# A nanobody against a VRR-NUC domain protein

The target is a VRR-NUC domain protein from Lactobacillales. The site in question consists of a strand, the loop that follows it, and part of a neighbouring helix.

Target sequence: MLPEKKVENEIKKYLDHIGAYHIKIHGSAFMPAGTPDILACVKGVFVGIEVKKPKGGRVSDLQKLKIKQIEQAGGIGIVANDVLVVQERFEREHLV

Starting nanobody (VHH) sequence: QVQLVESGGGLVQAGGSLRLSCAASGSGFSILAMGWYRQAPGKQRELVAAIYSETNIKYGDFVKGRFTISRGNAKNTVYLQMNSLSVEDTAVYYCAALVLTEEREIPDYWGQGTQVTVSS

Here is the predicted structure of the unmutated complex.
């Protein structure tokens, strides 16, 4: 199993645990470039999660732009190399 | 798994018309969008048309009103009506579909492609 896939699976399990609806986005010719890997609705809040491997993951300028756009619209954008990053952010936002 | 079956390609004279069809088959998925891409020798694959809904359709810049994408009454079928064809339209045309799986993933699937050849 690829390291990034392991992180993704852990995040999906956590999202299931807290009752969040989520969808995995694959790279696609139909989708805008830079779309986050996981889109979720958490207590009514739009959340975009870009999944990175535990070490050595890079965030592209386009990914940064998409995160910024989500945040400007009132959602939550996360770049996560560990499920703990997601958990800690949701705790700060009082979603859990 | 989703399987895409294309039809309607072939040889046509410049100025002529062709209608491409594509049907998606399989189970355990919902179609979110369908479309057509093309690739000519030595060129990158490029968007021809994509239909997300009756009110959300995108065309490649080169289409210039000559082609029309539509969905069949069976929601898993897409058509491309190609009019005023020119030699520059010669390419392999690929059907593609964006689907939602029962596992809540959104992959895309591609057909094998159908050759369209426009002769002068």
């Amino acid at each position: 199993m690829l390291p990034e896939k392991k992180v993704e699976n852990e995040i999906k399990k956590y999202l299931d645990h807290i009752g969040a609806y989520h969808i995995k986005i694959h790279g696609s010719a139909f989708m805008p470039a830079g779309t986050p890997d996981i889109l979720a609705c958490v207590k009514g809040v739009f959340v975009g999660i870009e999944v990175k491997k535990p070490k050595g993951g890079r965030v592209s300028d386009l990914q940064k732009l998409k995160i910024k756009q989500i945040e400007q619209a009132g959602g939550i954008g996360i770049v996560a190399n560990d499920v703990l990053v997601v958990q800690e952010r949701f705790e700060r936002e009082h979603l859990v | 798994q989703v399987q895409l079956v294309e039809s309607g390609g072939g040889l046509v004279q410049a100025g002529g018309s062709l209608r491409l069809s594509c049907a998606a088959s399989g189970s355990g998925f919902s179609i979110l969008a369908m479309g057509w891409y093309r690739q000519a020798p030595g060129k990158q694959r490029e968007l021809v048309a994509a239909i997300y809904s009756e009110t959300n359709i995108k065309y490649g810049d080169f289409v210039k009103g000559r082609f029309t994408i539509s969905r069949g009454n069976a929601k898993n079928t897409v058509y491309l009506q190609m009019n005023s064809l020119s030699v520059e339209d010669t390419a392999v045309y690929y059907c593609a579909a964006l689907v939602l799986t029962e596992e809540r993933e959104i992959p895309d699937y591609w057909g094998q492609g159908t050759q369209v050849t426009v002769s002068s």

Every structure and every effect on binding described here comes from computation, not experiment. Residues are numbered sequentially along each chain, not by an antibody scheme.

The target's helix supplies Lys12 and Asp16, its strand runs from Tyr21 to Ile25, and its loop from His26 to Met31. In the starting design, our first running best, CDR3 residues 104 to 108 follow the strand into the loop. Binder residues Ala33, Ala50, Tyr52, Ala96, Leu98 and Asp108 gather around target Phe30, while the binder's framework residues Tyr37 and Trp110 meet target Ala29.

## CDR3 and the surroundings of target Phe30

Upon Arg104Tyr, the complex is predicted to form far less readily. The CDR3 arginine makes a salt bridge with target Asp16, rests against target Tyr21 and His22, and pairs its backbone with that of target Lys24. The tyrosine variant has no reliable placement on the target, so we can only infer that a rigid aromatic ring fits poorly here.

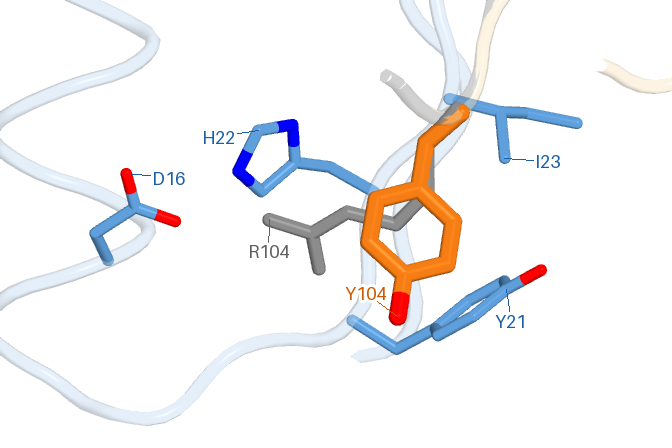
Arg104Tyr is shown with the old side chain in gray, the new one in orange, and target Asp16, Tyr21, His22 and Ile23 in blue. The close-ups each come from a single predicted structure, whose polar contacts are dashed; the text follows the consensus of the predictions, so the two can differ.

If Gly35Ile is engineered into this binder, the target is expected to find it a far looser partner. Gly35, in CDR1, only grazes target Phe30, and with isoleucine no trustworthy arrangement of the complex emerges. Glycine has no side chain, so a branched one may take up room that the phenyl ring needs.

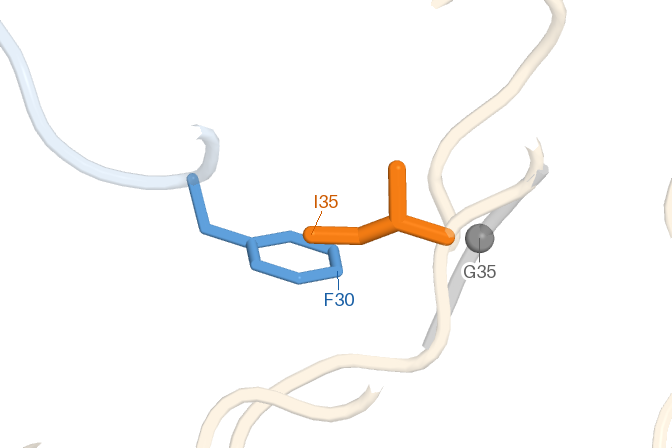
Gly35Ile is laid onto the earlier design's pose beside target Phe30.

Predicted affinity for the Glu105Met variant goes down. The CDR3 glutamate forms a salt bridge with target Lys12, lies against target Lys24 and His26, and hydrogen-bonds to that histidine. Methionine merely brushes Lys24, suggesting that similar reach cannot replace the carboxylate.

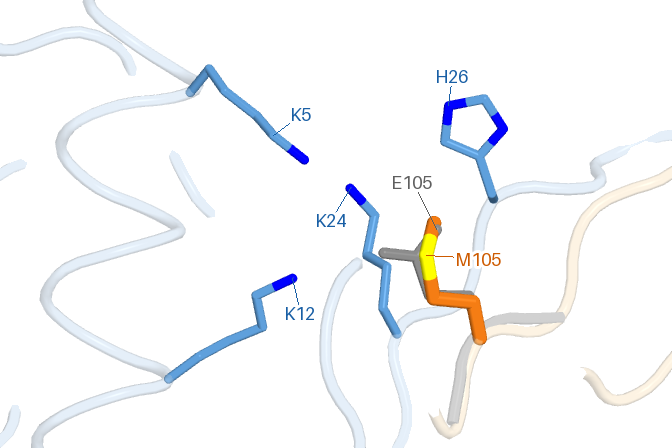
Glu105Met is shown with target Lys5, Lys12, Lys24 and His26.

Upon Gly35Gln, the modelled complex forms far less readily. The glycine's faint contact with target Phe30 again gives way to an uncertain binding mode. Since polar glutamine fares like nonpolar isoleucine, size is the likelier problem.

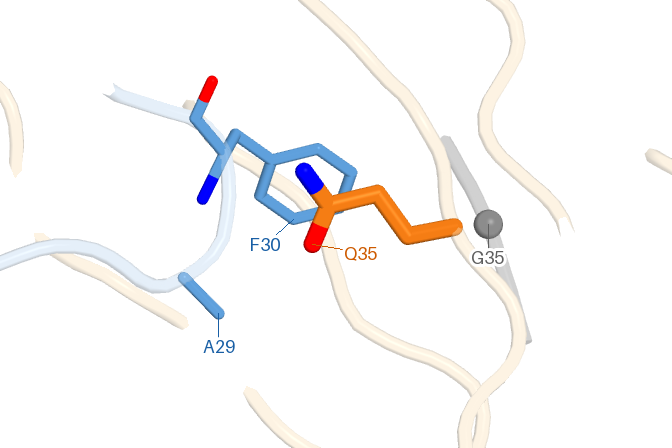
Gly35Gln is overlaid on the earlier design's pose with target Ala29 and Phe30.

With Ala97Tyr built in, the binder is predicted to be a much looser partner. This CDR3 alanine hardly reaches target Phe30, and the variant cannot be placed with confidence. A large ring may disturb its binder neighbours Ala96 and Leu98, which do press on Phe30.

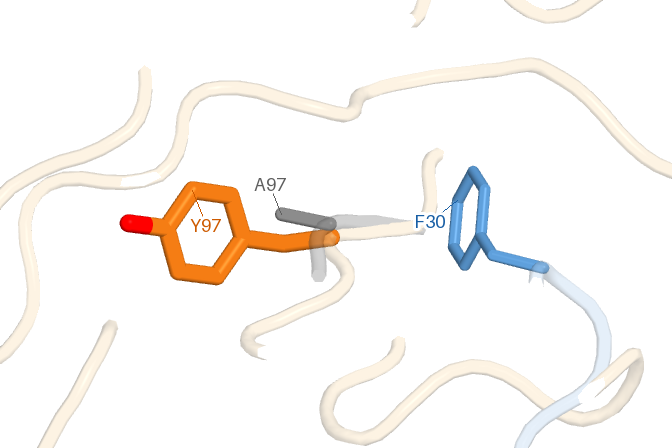
Ala97Tyr is laid onto the earlier design's pose near target Phe30.

Predicted affinity for the Met34Asp variant falls steeply. Met34, in CDR1, has only marginal contact with target Phe30, and the variant yields no dependable complex to inspect. This position usually points into a nanobody's core, where a charge could unsettle the fold beneath the binding surface.

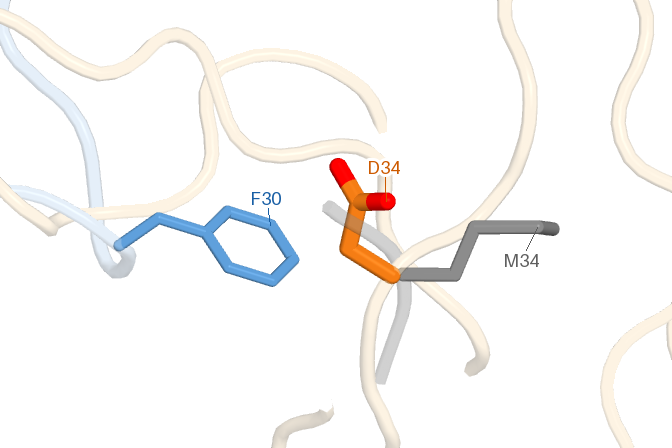
Met34Asp is superimposed on the earlier design's pose with target Phe30.

## CDR3 along the target's strand and helix

Upon Glu105Tyr, the complex is expected to form far less readily. Where glutamate engages target Lys12, Lys24 and His26, tyrosine leaves the binder without a convincing position. It removes the charge that complements Lys12 and adds bulk, and both may contribute.

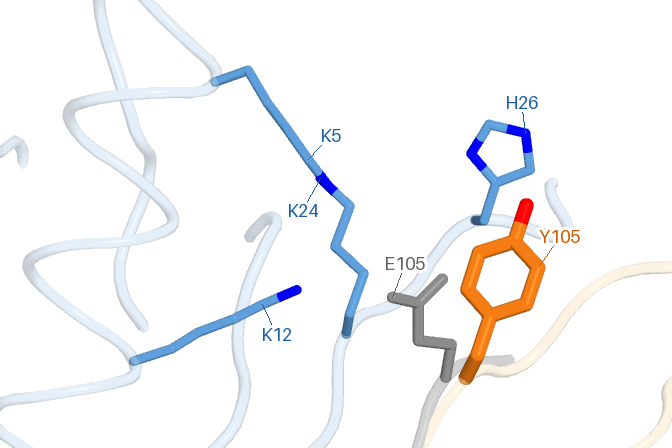
Glu105Tyr appears with target Lys5, Lys12, Lys24 and His26.

If Arg104Lys is introduced, the target is predicted to find the binder an essentially unchanged partner, and the running best keeps arginine. Lysine retains the contact with target Tyr21 and the backbone hydrogen bond to target Lys24, but loses the Asp16 salt bridge and the His22 contact. That salt bridge apparently matters less than the starting structure suggests.

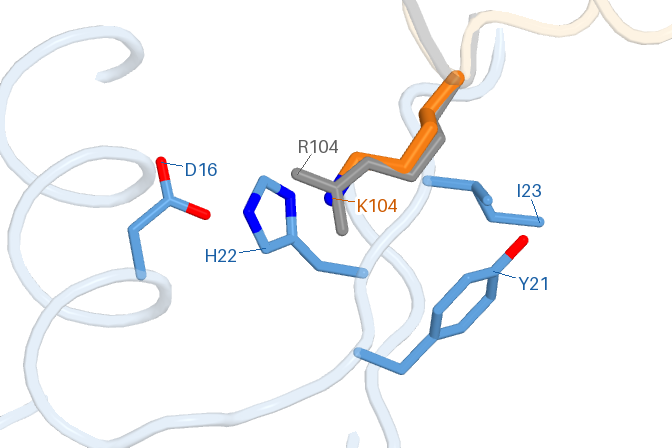
Arg104Lys is shown with target Asp16, Tyr21, His22 and Ile23.

Predicted affinity for the Arg104Gly variant drops sharply. Glycine could in principle keep arginine's backbone bond to target Lys24, yet no reliable complex is found. Removing the side chain may leave this stretch of CDR3 too flexible to lie along the strand.

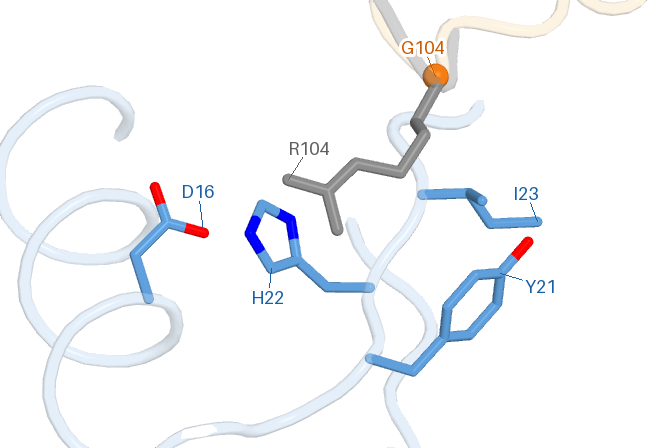
Arg104Gly is drawn beside target Asp16, Tyr21, His22 and Ile23.

Upon Glu105Leu, the computed complex forms far less readily. Leucine can reproduce neither the salt bridge to target Lys12 nor the hydrogen bond to target His26, and its own contacts are uncertain. Like tyrosine, it may be harder to accommodate than flexible, unbranched methionine.

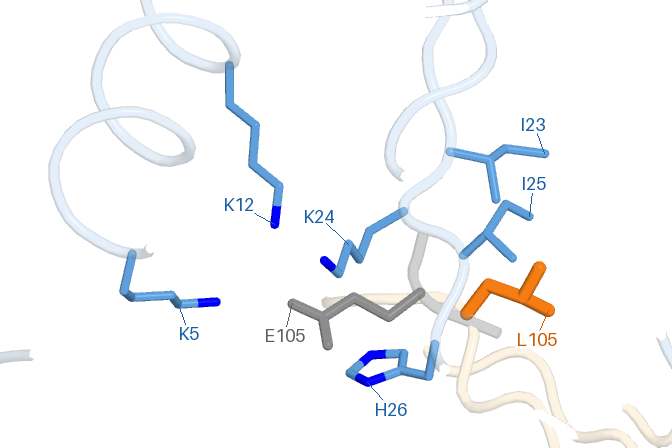
Glu105Leu is laid onto the earlier design's pose with target Lys5, Lys12 and Ile23 through His26.

Engineering in Arg104Asn leaves the binder about as tight a predicted partner, so the running best again stands. Asparagine gives up the Asp16 salt bridge and arginine's packing, but hydrogen-bonds to the backbone of target His22 and keeps the backbone pairing with target Lys24. Even the positive charge seems dispensable when a suitable polar side chain takes its place.

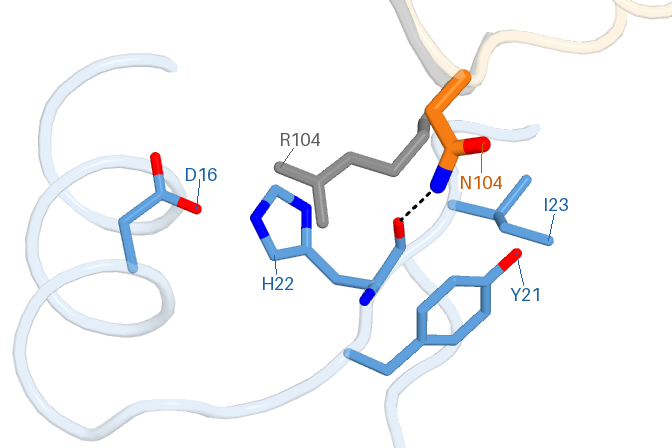
Arg104Asn appears with target Asp16, Tyr21, His22 and Ile23.

Predicted affinity for the Ile106Val variant goes up, and it becomes the running best. Valine, one carbon smaller, preserves isoleucine's contacts with target Ile23 and Ile25 and its backbone bond to target Lys24. Binder Arg104 now also leans on Ile23, so the trimmed side chain may let CDR3 settle more comfortably against the strand. The variants that follow carry Val106.

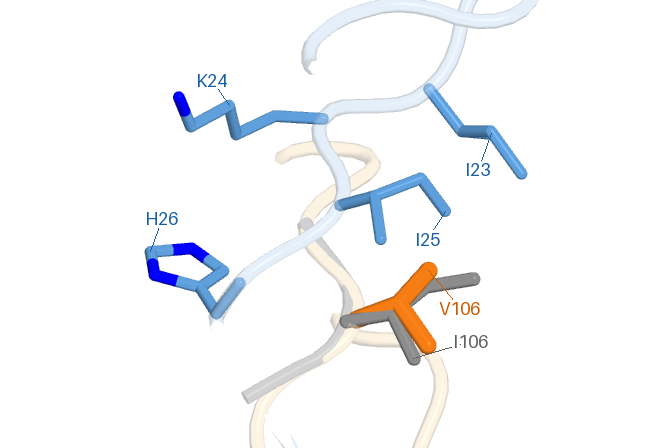
Ile106Val is shown with target Ile23, Lys24, Ile25 and His26.

Upon Arg104His, the complex is predicted to form less readily than with the running best. Histidine keeps the contact with target Ile23 and the backbone bond to Lys24, and adds a hydrogen bond to the His22 backbone. It loses the Asp16 salt bridge and the packing against Tyr21 and His22. Asparagine tolerates similar losses, so the contacts alone do not explain this result; as with tyrosine, the ring may be awkward.

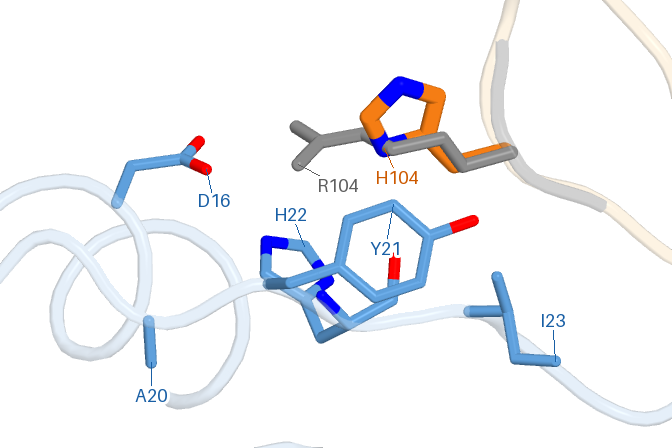
Arg104His is drawn with target Asp16 and Ala20 through Ile23.

## The face against the target's loop

If Tyr52Lys is engineered into the running best, the target is expected to find it a far looser partner. The CDR2 tyrosine lies against target Phe30 and hydrogen-bonds to its backbone, whereas lysine makes no lasting contact. Farther away, binder Arg104 loses target His22 and binder Val106 loses target Ile23. A ring bearing a hydroxyl probably suits this spot because it can serve both the side chain and the backbone of Phe30.

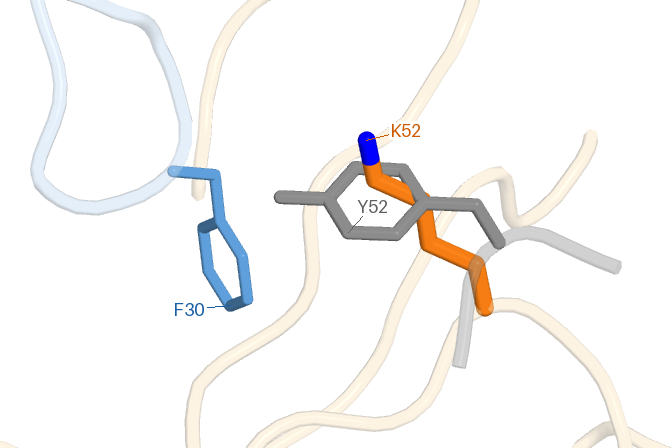
Tyr52Lys is shown beside target Phe30.

Predicted affinity for the Ala33Ser variant goes down a long way. Both alanine and serine at this CDR1 position sit against target Phe30, so the contacts offer no explanation. One possibility is the cost of burying a hydroxyl beside a nonpolar ring.

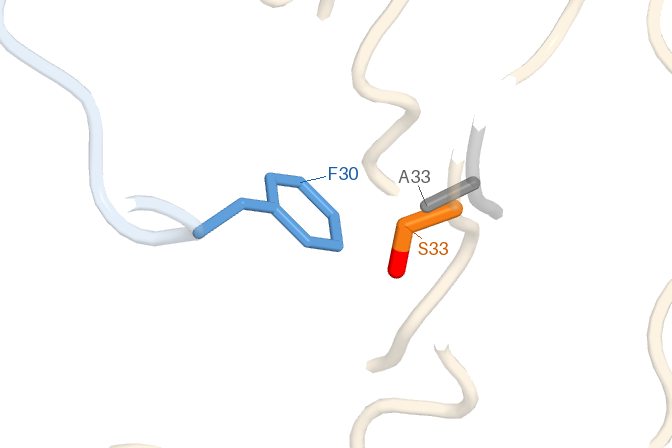
Ala33Ser appears next to target Phe30.

Upon Asp108Asn, the modelled complex forms less readily. The CDR3 aspartate hydrogen-bonds to target Ser28 and the Ala29 backbone, and touches Ser28 and Phe30. Asparagine instead bonds to the backbone of target His26 and rests on Ala29, while binder Val106 gains a backbone bond to His26. These gains apparently do not make up for the carboxylate's hold on the loop.

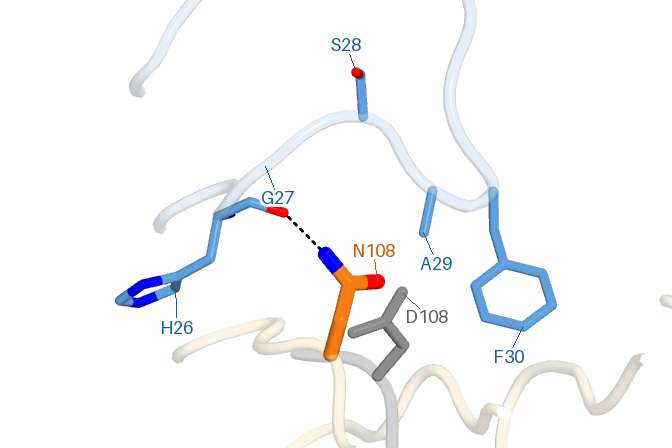
Asp108Asn is shown with target His26 through Phe30.

With Leu98Trp in place, the binder is predicted to be a much looser partner. In the running best, this CDR3 leucine nestles against target Phe30 and Met31, but the tryptophan variant has no credible docked position. Both residues are hydrophobic, so the indole is probably just too large.

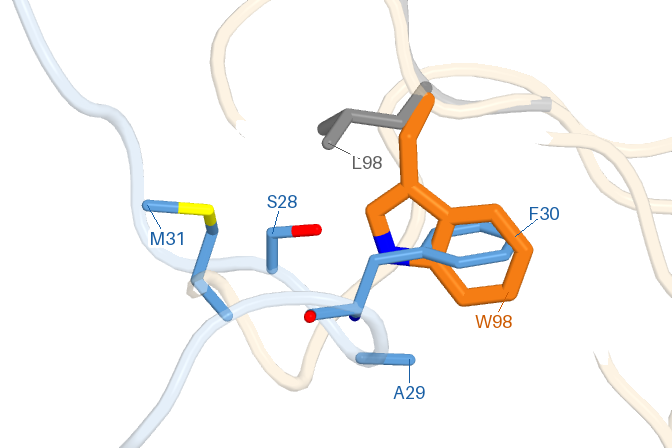
Leu98Trp is overlaid on the earlier design's pose with target Ser28, Ala29, Phe30 and Met31.

## CDR3 beside target His26

Predicted affinity for the Glu105Ser variant goes down. Serine still hydrogen-bonds to target His26, but lacks glutamate's salt bridge to Lys12 and its packing against Lys24 and His26. The hydrogen bond alone seems insufficient without the charge and reach.

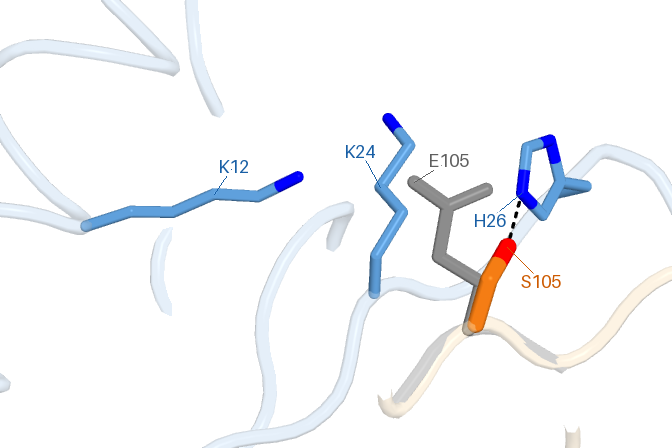
Glu105Ser is drawn with target Lys12, Lys24 and His26.

Upon Pro107Leu, the complex is predicted to form more readily, and this variant becomes the running best. Leucine lies against target His26, as proline does. The difference appears next door, where binder Val106 gains a backbone hydrogen bond with His26 and gives up its contact with target Ile23. Removing proline's ring constraint may allow the two backbones to pair further along.

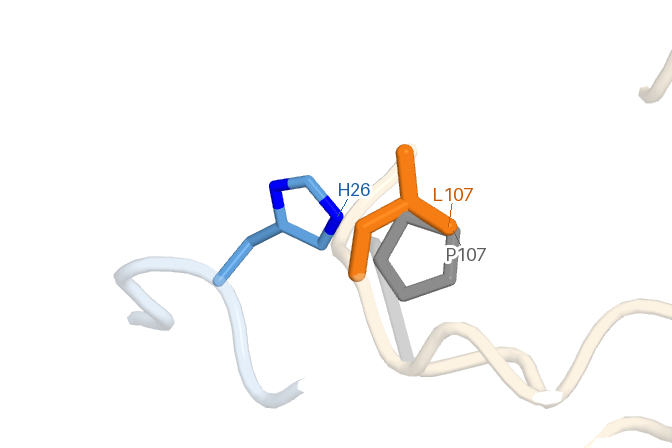
Pro107Leu is shown beside target His26.

## The whole interface

The overall best design is Ile106Val + Pro107Leu. It is predicted to bind far better than the starting design, although confidence in its modelled interface is only moderate.

Final sequence: QVQLVESGGGLVQAGGSLRLSCAASGSGFSILAMGWYRQAPGKQRELVAAIYSETNIKYGDFVKGRFTISRGNAKNTVYLQMNSLSVEDTAVYYCAALVLTEEREVLDYWGQGTQVTVSS

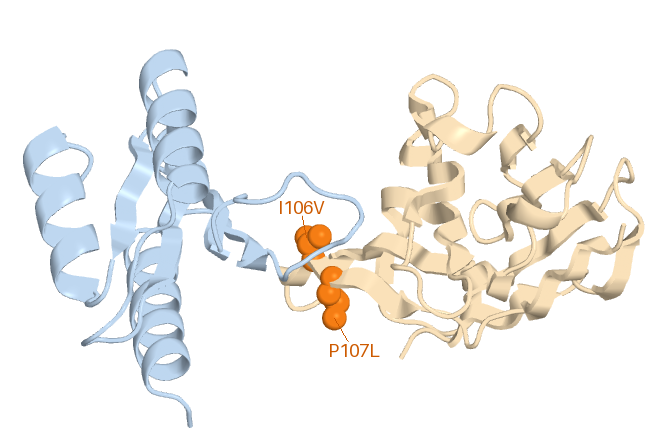
The whole final complex shows the target in pale blue and the binder in pale orange, with the side chains of Ile106Val + Pro107Leu as orange spheres.

The predictions favor a binder that holds target Phe30 in a snug, largely nonpolar pocket. On the binder, that means keeping Tyr52 and Leu98, the small residues Ala33, Gly35 and Ala97, and the hydrophobic Met34. Added bulk at 35, 97 or 98, a hydroxyl at 33, and the charges tried at 34 and 52 are all strongly disfavored, even where the original residue scarcely meets the target. Binder Tyr37, Ala50, Ala96 and Trp110 also contact the loop, but no variant tests them.

Along the strand, the predictions favor backbone pairing with target Lys24 and His26, with a compact valine at binder position 106 and leucine rather than proline at 107. They also favor two binder carboxylates over the neutral replacements tried: Glu105 facing target Lys12 and His26, and Asp108 facing target Ser28 and Ala29. Binder position 104 is more forgiving, accepting the polar, non-aromatic side chains of arginine, lysine and asparagine, while tyrosine, histidine and glycine are best avoided there.